Mutating a nanobody against a bacterial DUF433 protein

The target was a bacterial DUF433 domain-containing protein, possibly a single domain of it, with the sequence: MKGARTMQAVASWISKKADRCGGDACIRDTRIPVWVLVGYRRLGTTDHEILRAYPTLLAGDLEAAWDYLAKNPEEIATAIRENQEGADGFVE

The starting binder was a 120-residue nanobody: QVQLQESGGGLVQPGGSLRLSCTASESIVFNLSVGWYRQISGKERELVARIRIFSGSTDYSDSVKGRFTITRDNTKNTVYLQMNSLKRGDTAVYYCNARRLGGDSFENIWGQGTQVTVSS

Computed backbone of the complex, before any changes:
């Protein structure tokens, strides 16, 4: 039985699955890509504003995303560039 | 729900200019791109111009390149389309589009459209 969650009880992780976020790094089992969160931060959006915009995220998720960026800066820069072109493509 | 409101459409003579505005009900910094599409009567909706919010880079269709300019003002949550040297073939309903990550899926938000008519 799961009790009330604390930051210690729910670990944040980064997953990379081909069928989720197109294989880009994303938060836990969500479809929220790290590259999107990094894009918001680069525009000056605060963690608080991001958490309000995406209620499924936990504060620890953003810490995990920033740690992932610190360890994989070129991967995230590439994902932003490539997905900006792809995300802006034709969509039904 | 995010809403987009277009303005600035109307009747103009060939060679004239118009400026379209698209104002979002929420901050555009959460959009991946904002752009303009048009639907010429009897044809499919086509891209006119797009600006990518993270990078600021832009795309233009070949038919408007050099004549139209897309810009943004994040403080007003507004994207503009300056249309110069208008031709009769530019007559269309112009739609603002924003692409964003919603909850955890990408989505497109469309305005209601504004008519641009180029006629003498």
């Amino acid at each position: 039985m799961k009790g009330a969650r604390t930051m210690q009880a729910v670990a944040s992780w980064i997953s990379k699955k081909a069928d989720r976020c197109g294989g880009d790094a994303c938060i836990r089992d969500t479809r929220i890509p790290v590259w999107v969160l990094v894009g918001y931060r680069r525009l000056g959006t605060t963690d608080h504003e991001i958490l309000r915009a995406y209620p499924t995220l936990l504060a620890g998720d953003l810490e995990a995303a920033w740690d992932y960026l610190a360890k994989n800066p070129e991967e995230i820069a590439t994902a932003i560039r490539e997905n900006q072109e792809g995300a802006d493509g034709f969509v039904e | 729900q995010v809403q987009l409101q277009e303005s600035g459409g109307g009747l103009v003579q060939p060679g004239g200019s118009l400026r379209l505005s698209c104002t979002a009900s929420e901050s555009i910094v959460f959009n991946l791109s904002v752009g303009w599409y048009r639907q010429i009567s009897g044809k499919e909706r086509e891209l006119v111009a797009r600006i990518r919010i993270f990078s600021g880079s832009t795309d233009y269709s070949d038919s408007v390149k050099g004549r139209f300019t897309i810009t943004r003002d994040n403080t007003k949550n507004t994207v503009y389309l300056q249309m110069n040297s208008l031709k009769r073939g530019d007559t269309a309903v112009y739609y603002c589009n924003a692409r964003r990550l919603g909850g955890d899926s990408f989505e497109n938000i469309w305005g209601q459209g504004t008519q641009v008519t180029v006629s003498s």

Residues are numbered sequentially along each chain, with no antibody numbering scheme. All structures and outcomes here are predictions from a structural model, plausible but untested by experiment.

The starting design used all three binding loops. In CDR1, Val29 lay against target Leu43, Phe30 against Tyr40, Thr45, Glu49 and Ala53, and Leu32 against Trp35. In CDR2, Phe54 covered a largely hydrophobic helical patch comprising target Trp35, Val36, Gly39, Tyr40, Leu43, Ile80 and Gln84. Binder Ser33, Arg50 and Arg52 made polar contacts with target Asp88. In CDR3, Leu101 rested on target Ile32, Val36 and Tyr54, Asp104 on Arg31, and Phe106 on Trp35. Each trial mutated the working design, meaning the best one so far.

1. According to the prediction, R99H in CDR3 made the binder better at holding the target, and it was kept. The arginine had leaned on target Ala87 and hydrogen-bonded to its backbone, whereas histidine only grazed it. Binder Ser33 lost its bond to target Asp88, but Phe106 gained packing on target Pro33 and Val36. The shorter side chain may have let CDR3 settle onto this nonpolar surface.

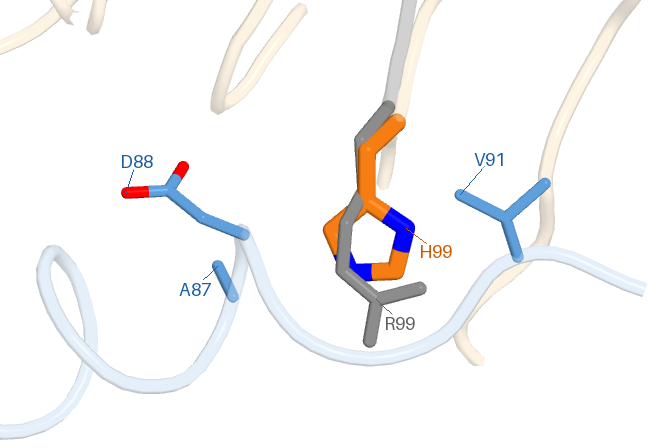
R99H near target Ala87, Asp88 and Val91, with the old side chain gray, the new one orange and target residues blue. In every panel, a dashed line is a polar contact in that particular model; the text follows the consensus of the predictions, so the two can differ.

2. The L32H, L101W, N108M variant was predicted to bind far less strongly than the working design. The model could not place it reliably. Both leucines had sat on hydrophobic target surface, while Asn108 had only brushed target Phe90. Polar histidine or bulky tryptophan may have fitted poorly, but their effects were not separated.

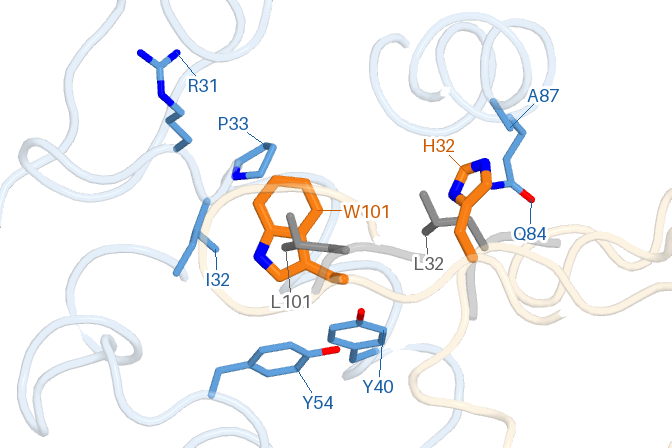
L101W and L32H among target Ile32, Pro33, Tyr54 and Gln84.

3. With I53M, F54N and D59R in CDR2, predicted recognition of the target was much poorer, again without a dependable binding position. Ile53 had made little contact, and Asp59 had sat near the like-charged target Asp88. Exchanging the Phe54 ring for a small polar amide on a hydrophobic patch was the likeliest cost.

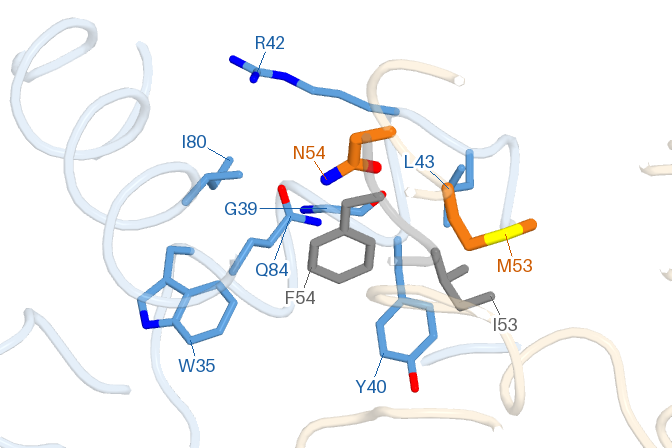
F54N and I53M beside target Trp35, Tyr40, Leu43 and Gln84.

4. Together, F30H, R50K and F54M made the modelled binder far worse at holding the target. His30 kept target Tyr40 but lost Thr45, Glu49 and Ala53. Lys50 gave up the arginine's salt bridge and hydrogen bond to target Asp88. Met54 covered much of the old patch but missed target Leu43, suggesting that a flexible chain imperfectly replaced the ring.

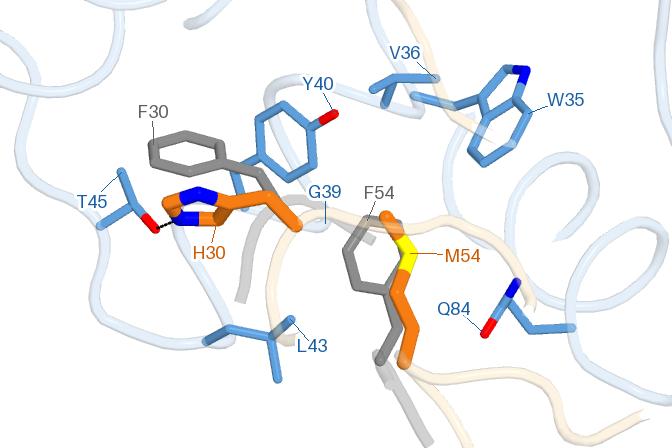
F54M and F30H with target Trp35, Tyr40, Leu43 and Thr45.

5. The S55T, G102T variant was expected to bind more strongly and became the working design. In CDR2, Thr55 packed against target Gln84, which serine had hardly reached, plausibly thanks to its extra methyl group. In CDR3, Thr102 made no lasting contact. Binder Leu32 also gained target Val36, and Phe54 regained Ile80. Neither mutation was tested alone.

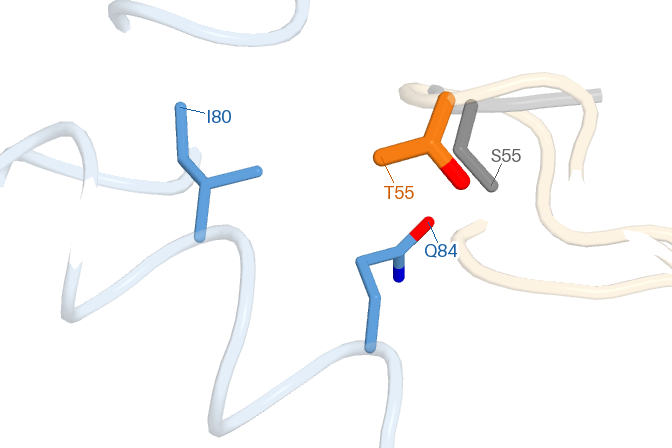
S55T beside target Ile80 and Gln84.

6. With L101A, G103D and S105G in CDR3, computed recognition was about equal to that of the working design, which was retained. Ala101 kept target Val36 and the backbone hydrogen bond to Tyr54, but lost packing on Ile32 and Tyr54. Asp103 added hydrogen bonds to target Thr56 and the Arg31 backbone. Gly105 barely met the target, and binder Asp104 slipped off target Arg31 and Ile32. New polar contacts may have offset the lost packing.

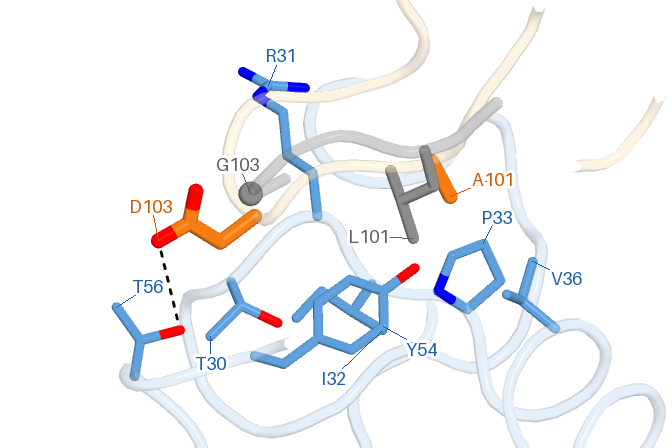
L101A and G103D with target Arg31, Ile32, Val36, Tyr54 and Thr56.

7. By the prediction, F30L left the binder no better or worse at holding the target, and it was not kept. Leucine preserved the packing and backbone hydrogen bond with target Tyr40 but lost Thr45, Glu49 and Ala53. The ring's longer reach therefore appeared dispensable.

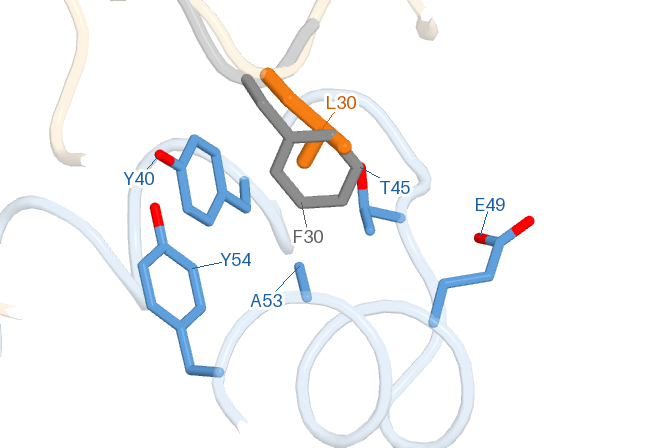
F30L near target Tyr40, Thr45, Glu49 and Ala53.

8. The S105G variant was predicted to bind less strongly. Neither serine nor glycine held the target steadily, yet neighboring Asp104 lost target Arg31 and Ile32. Glycine may have loosened CDR3, a cost that the accompanying mutations could have masked in trial 6.

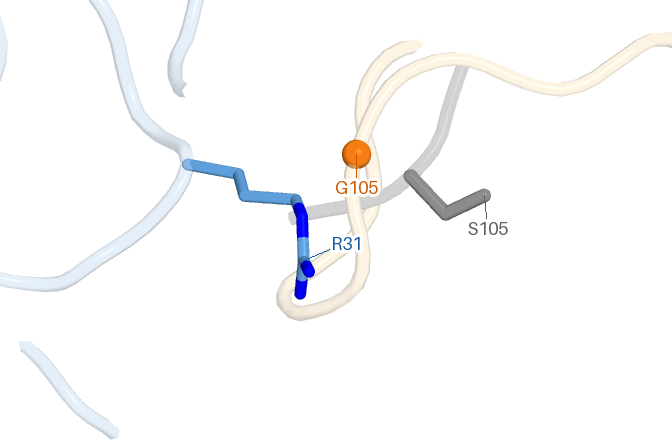
S105G near target Arg31.

9. With V29I and L101I, modelled recognition was far poorer. The binder shifted, and Ile29 left target Leu43. Ile101 still packed on target Ile32, Val36 and Tyr54 but lost the backbone hydrogen bond to Tyr54. Isoleucine branches close to the backbone, which may have disturbed the loop despite its similar hydrophobicity.

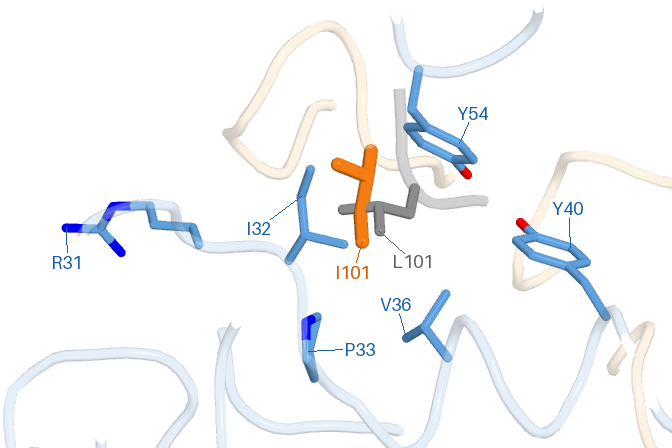
L101I among target Ile32, Val36 and Tyr54.

10. F30D with L101V was predicted to leave the binder much worse at holding the target, and no reliable complex emerged. Aspartate brought a negative charge where Phe30 had lain against target Tyr40 and Glu49, possibly causing repulsion. Valine put a shorter, branched side chain at the site on target Ile32, Val36 and Tyr54. Either could have been responsible.

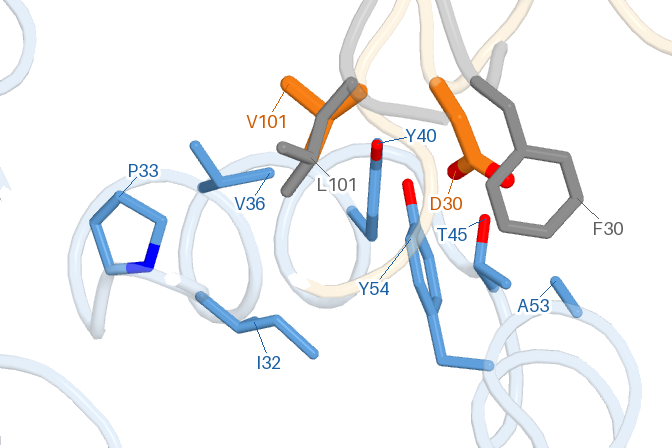
L101V and F30D overlaid on the earlier design's pose, near target Ile32, Val36, Tyr40 and Tyr54.

11. The L32F, R50Q, L101A variant was expected to bind far less strongly. The binder moved: Phe32 kept target Trp35 but lost Val36, and Gln50 lost the arginine's packing on target Phe90. Ala101 had no steady contact, even the backbone bond to target Tyr54 being gone. Since trial 6 had tolerated this alanine, its effect seemed to depend on the accompanying mutations.

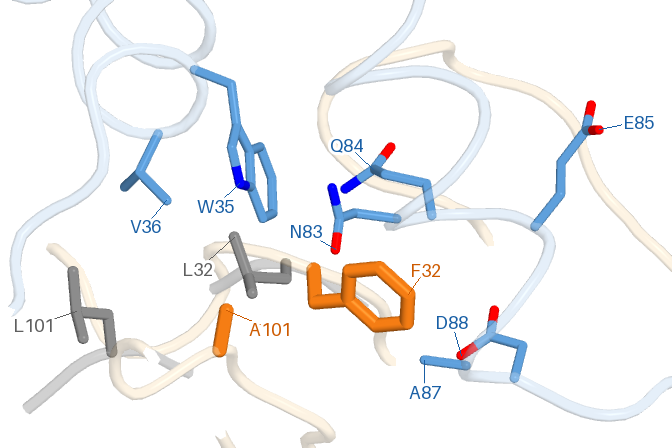
L32F and L101A with target Trp35, Val36 and Gln84.

12. With V29L, S57R and G103D, predicted recognition improved, and all three were carried forward. Leu29 stayed on target Leu43. Arg57 reached the oppositely charged target Glu85, where serine had made no steady contact. Asp103 packed on target Tyr54 and hydrogen-bonded to Thr56, whereas glycine had only skimmed the surface. Binder Arg52 gained bonds to the target backbone at Asn83 and Gly86, and Thr55 one to Gln84. These additions apparently outweighed losses that included the bond from binder Phe30 to target Tyr40.

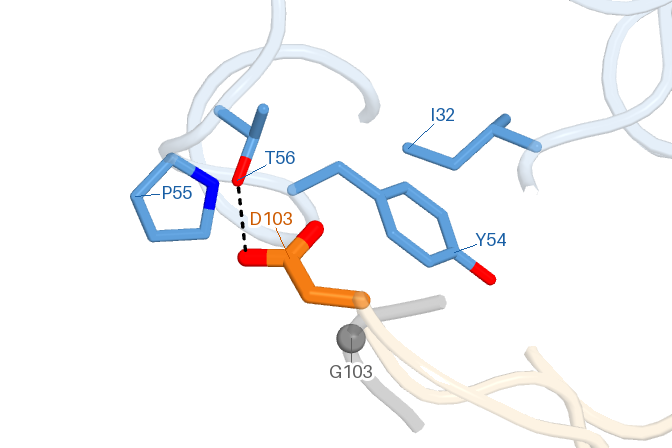
G103D beside target Tyr54, Pro55 and Thr56.

13. According to the model, S33W with N108L made the binder far worse at holding the target. Ser33 had only brushed target Phe90, and tryptophan found no stable contact. Asn108 in CDR3 had by now packed on target Phe90 and hydrogen-bonded to the Val91 backbone. Leucine, lacking the amide, did neither, which may have released this end of the target.

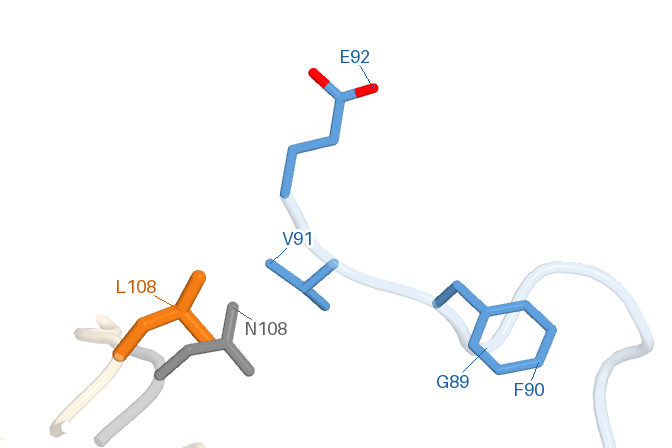
N108L near target Gly89, Phe90, Val91 and Glu92.

14. The L29Q, R50N, F54I variant had much weaker computed binding. Polar Gln29 left target Leu43, although Asn50 still met target Phe90. Ile54 lost target Val36, Leu43 and Ile80, and binder Phe106 came off target Trp35 and Val36. Thinner coverage of the hydrophobic surface was a likely explanation.

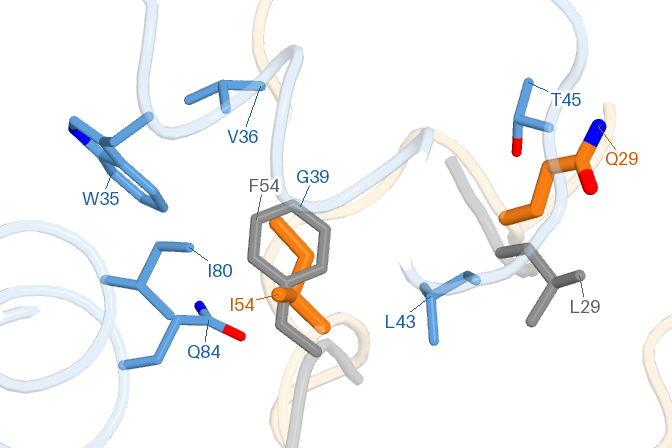
F54I and L29Q with target Trp35, Val36, Leu43 and Ile80.

15. With S33F and R52S, predicted recognition was about the same, so the working design stood. Phe33 gained packing on target Gln84. Ser52 kept the packing and hydrogen bond with target Gln84 but lost the arginine's bonds to the Asn83 and Gly86 backbone. The new ring may have compensated.

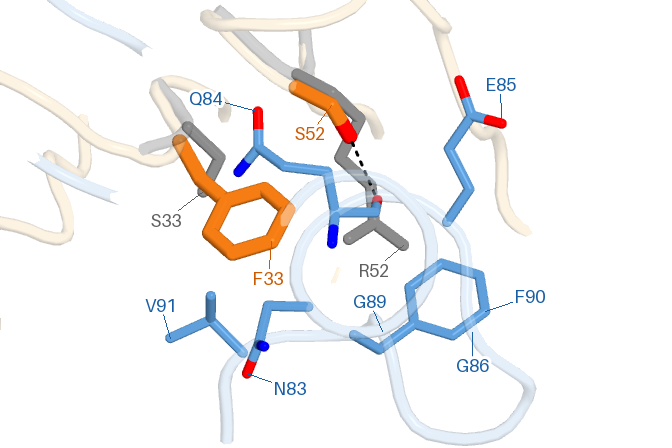
R52S and S33F near target Asn83, Gln84, Gly86 and Phe90.

16. L29M, R52Q and F54N were predicted to make the binder far worse at holding the target, with no trustworthy placement. Leu29 had packed on target Leu43, and Arg52 had bonded to the backbone around target Gln84. Because position 52 had just tolerated serine, and trial 3 had also carried F54N, loss of the Phe54 ring was the leading suspect.

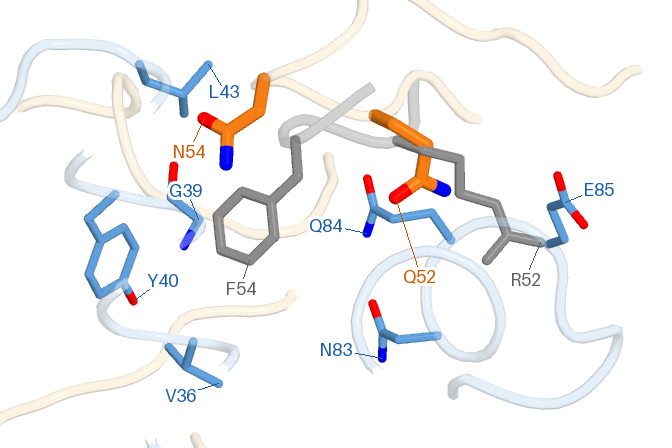
F54N and R52Q overlaid on the earlier design's pose, near target Val36, Tyr40, Leu43 and Gln84.

The best design overall came from trial 12 and carried V29L, S55T, S57R, R99H, G102T and G103D. Its interface was modelled with confidence, and its predicted binding was far better than at the start.

Its sequence was: QVQLQESGGGLVQPGGSLRLSCTASESILFNLSVGWYRQISGKERELVARIRIFTGRTDYSDSVKGRFTITRDNTKNTVYLQMNSLKRGDTAVYYCNAHRLTDDSFENIWGQGTQVTVSS

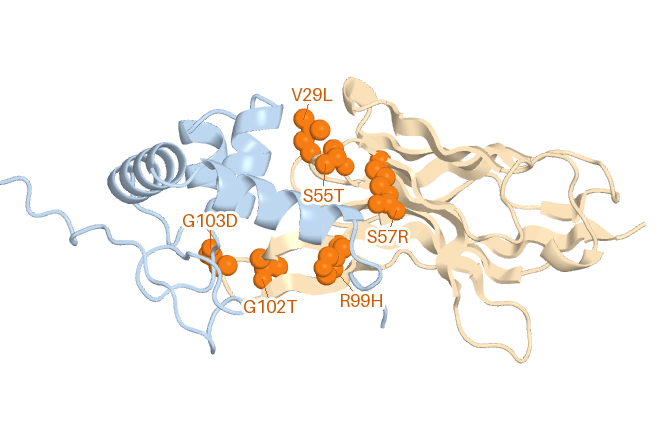
The whole final complex, with the target pale blue, the binder pale orange and side chains that differ from the start as orange spheres.

The predictions favored a hydrophobic center on this target. Binder Phe54 filled the patch around target Trp35, Val36, Tyr40 and Leu43, and every variant replacing it fared far worse, though always with other mutations. Leucines at binder positions 29, 32 and 101, with Phe106, extended that surface, while position 30 accepted phenylalanine or leucine.

Around the edge, the favored design placed Thr55 and Arg52 at target Gln84, Arg57 at Glu85, Asp103 at Thr56, and His99, Arg50 and Asn108 at Phe90. Among these, only His99 was shown to help by itself. The predictions argued against glycine at binder position 105 and, less directly, against polar residues at 29, 30, 32 or 54, bulky or beta-branched residues at 101, and replacing Arg50 or Asn108.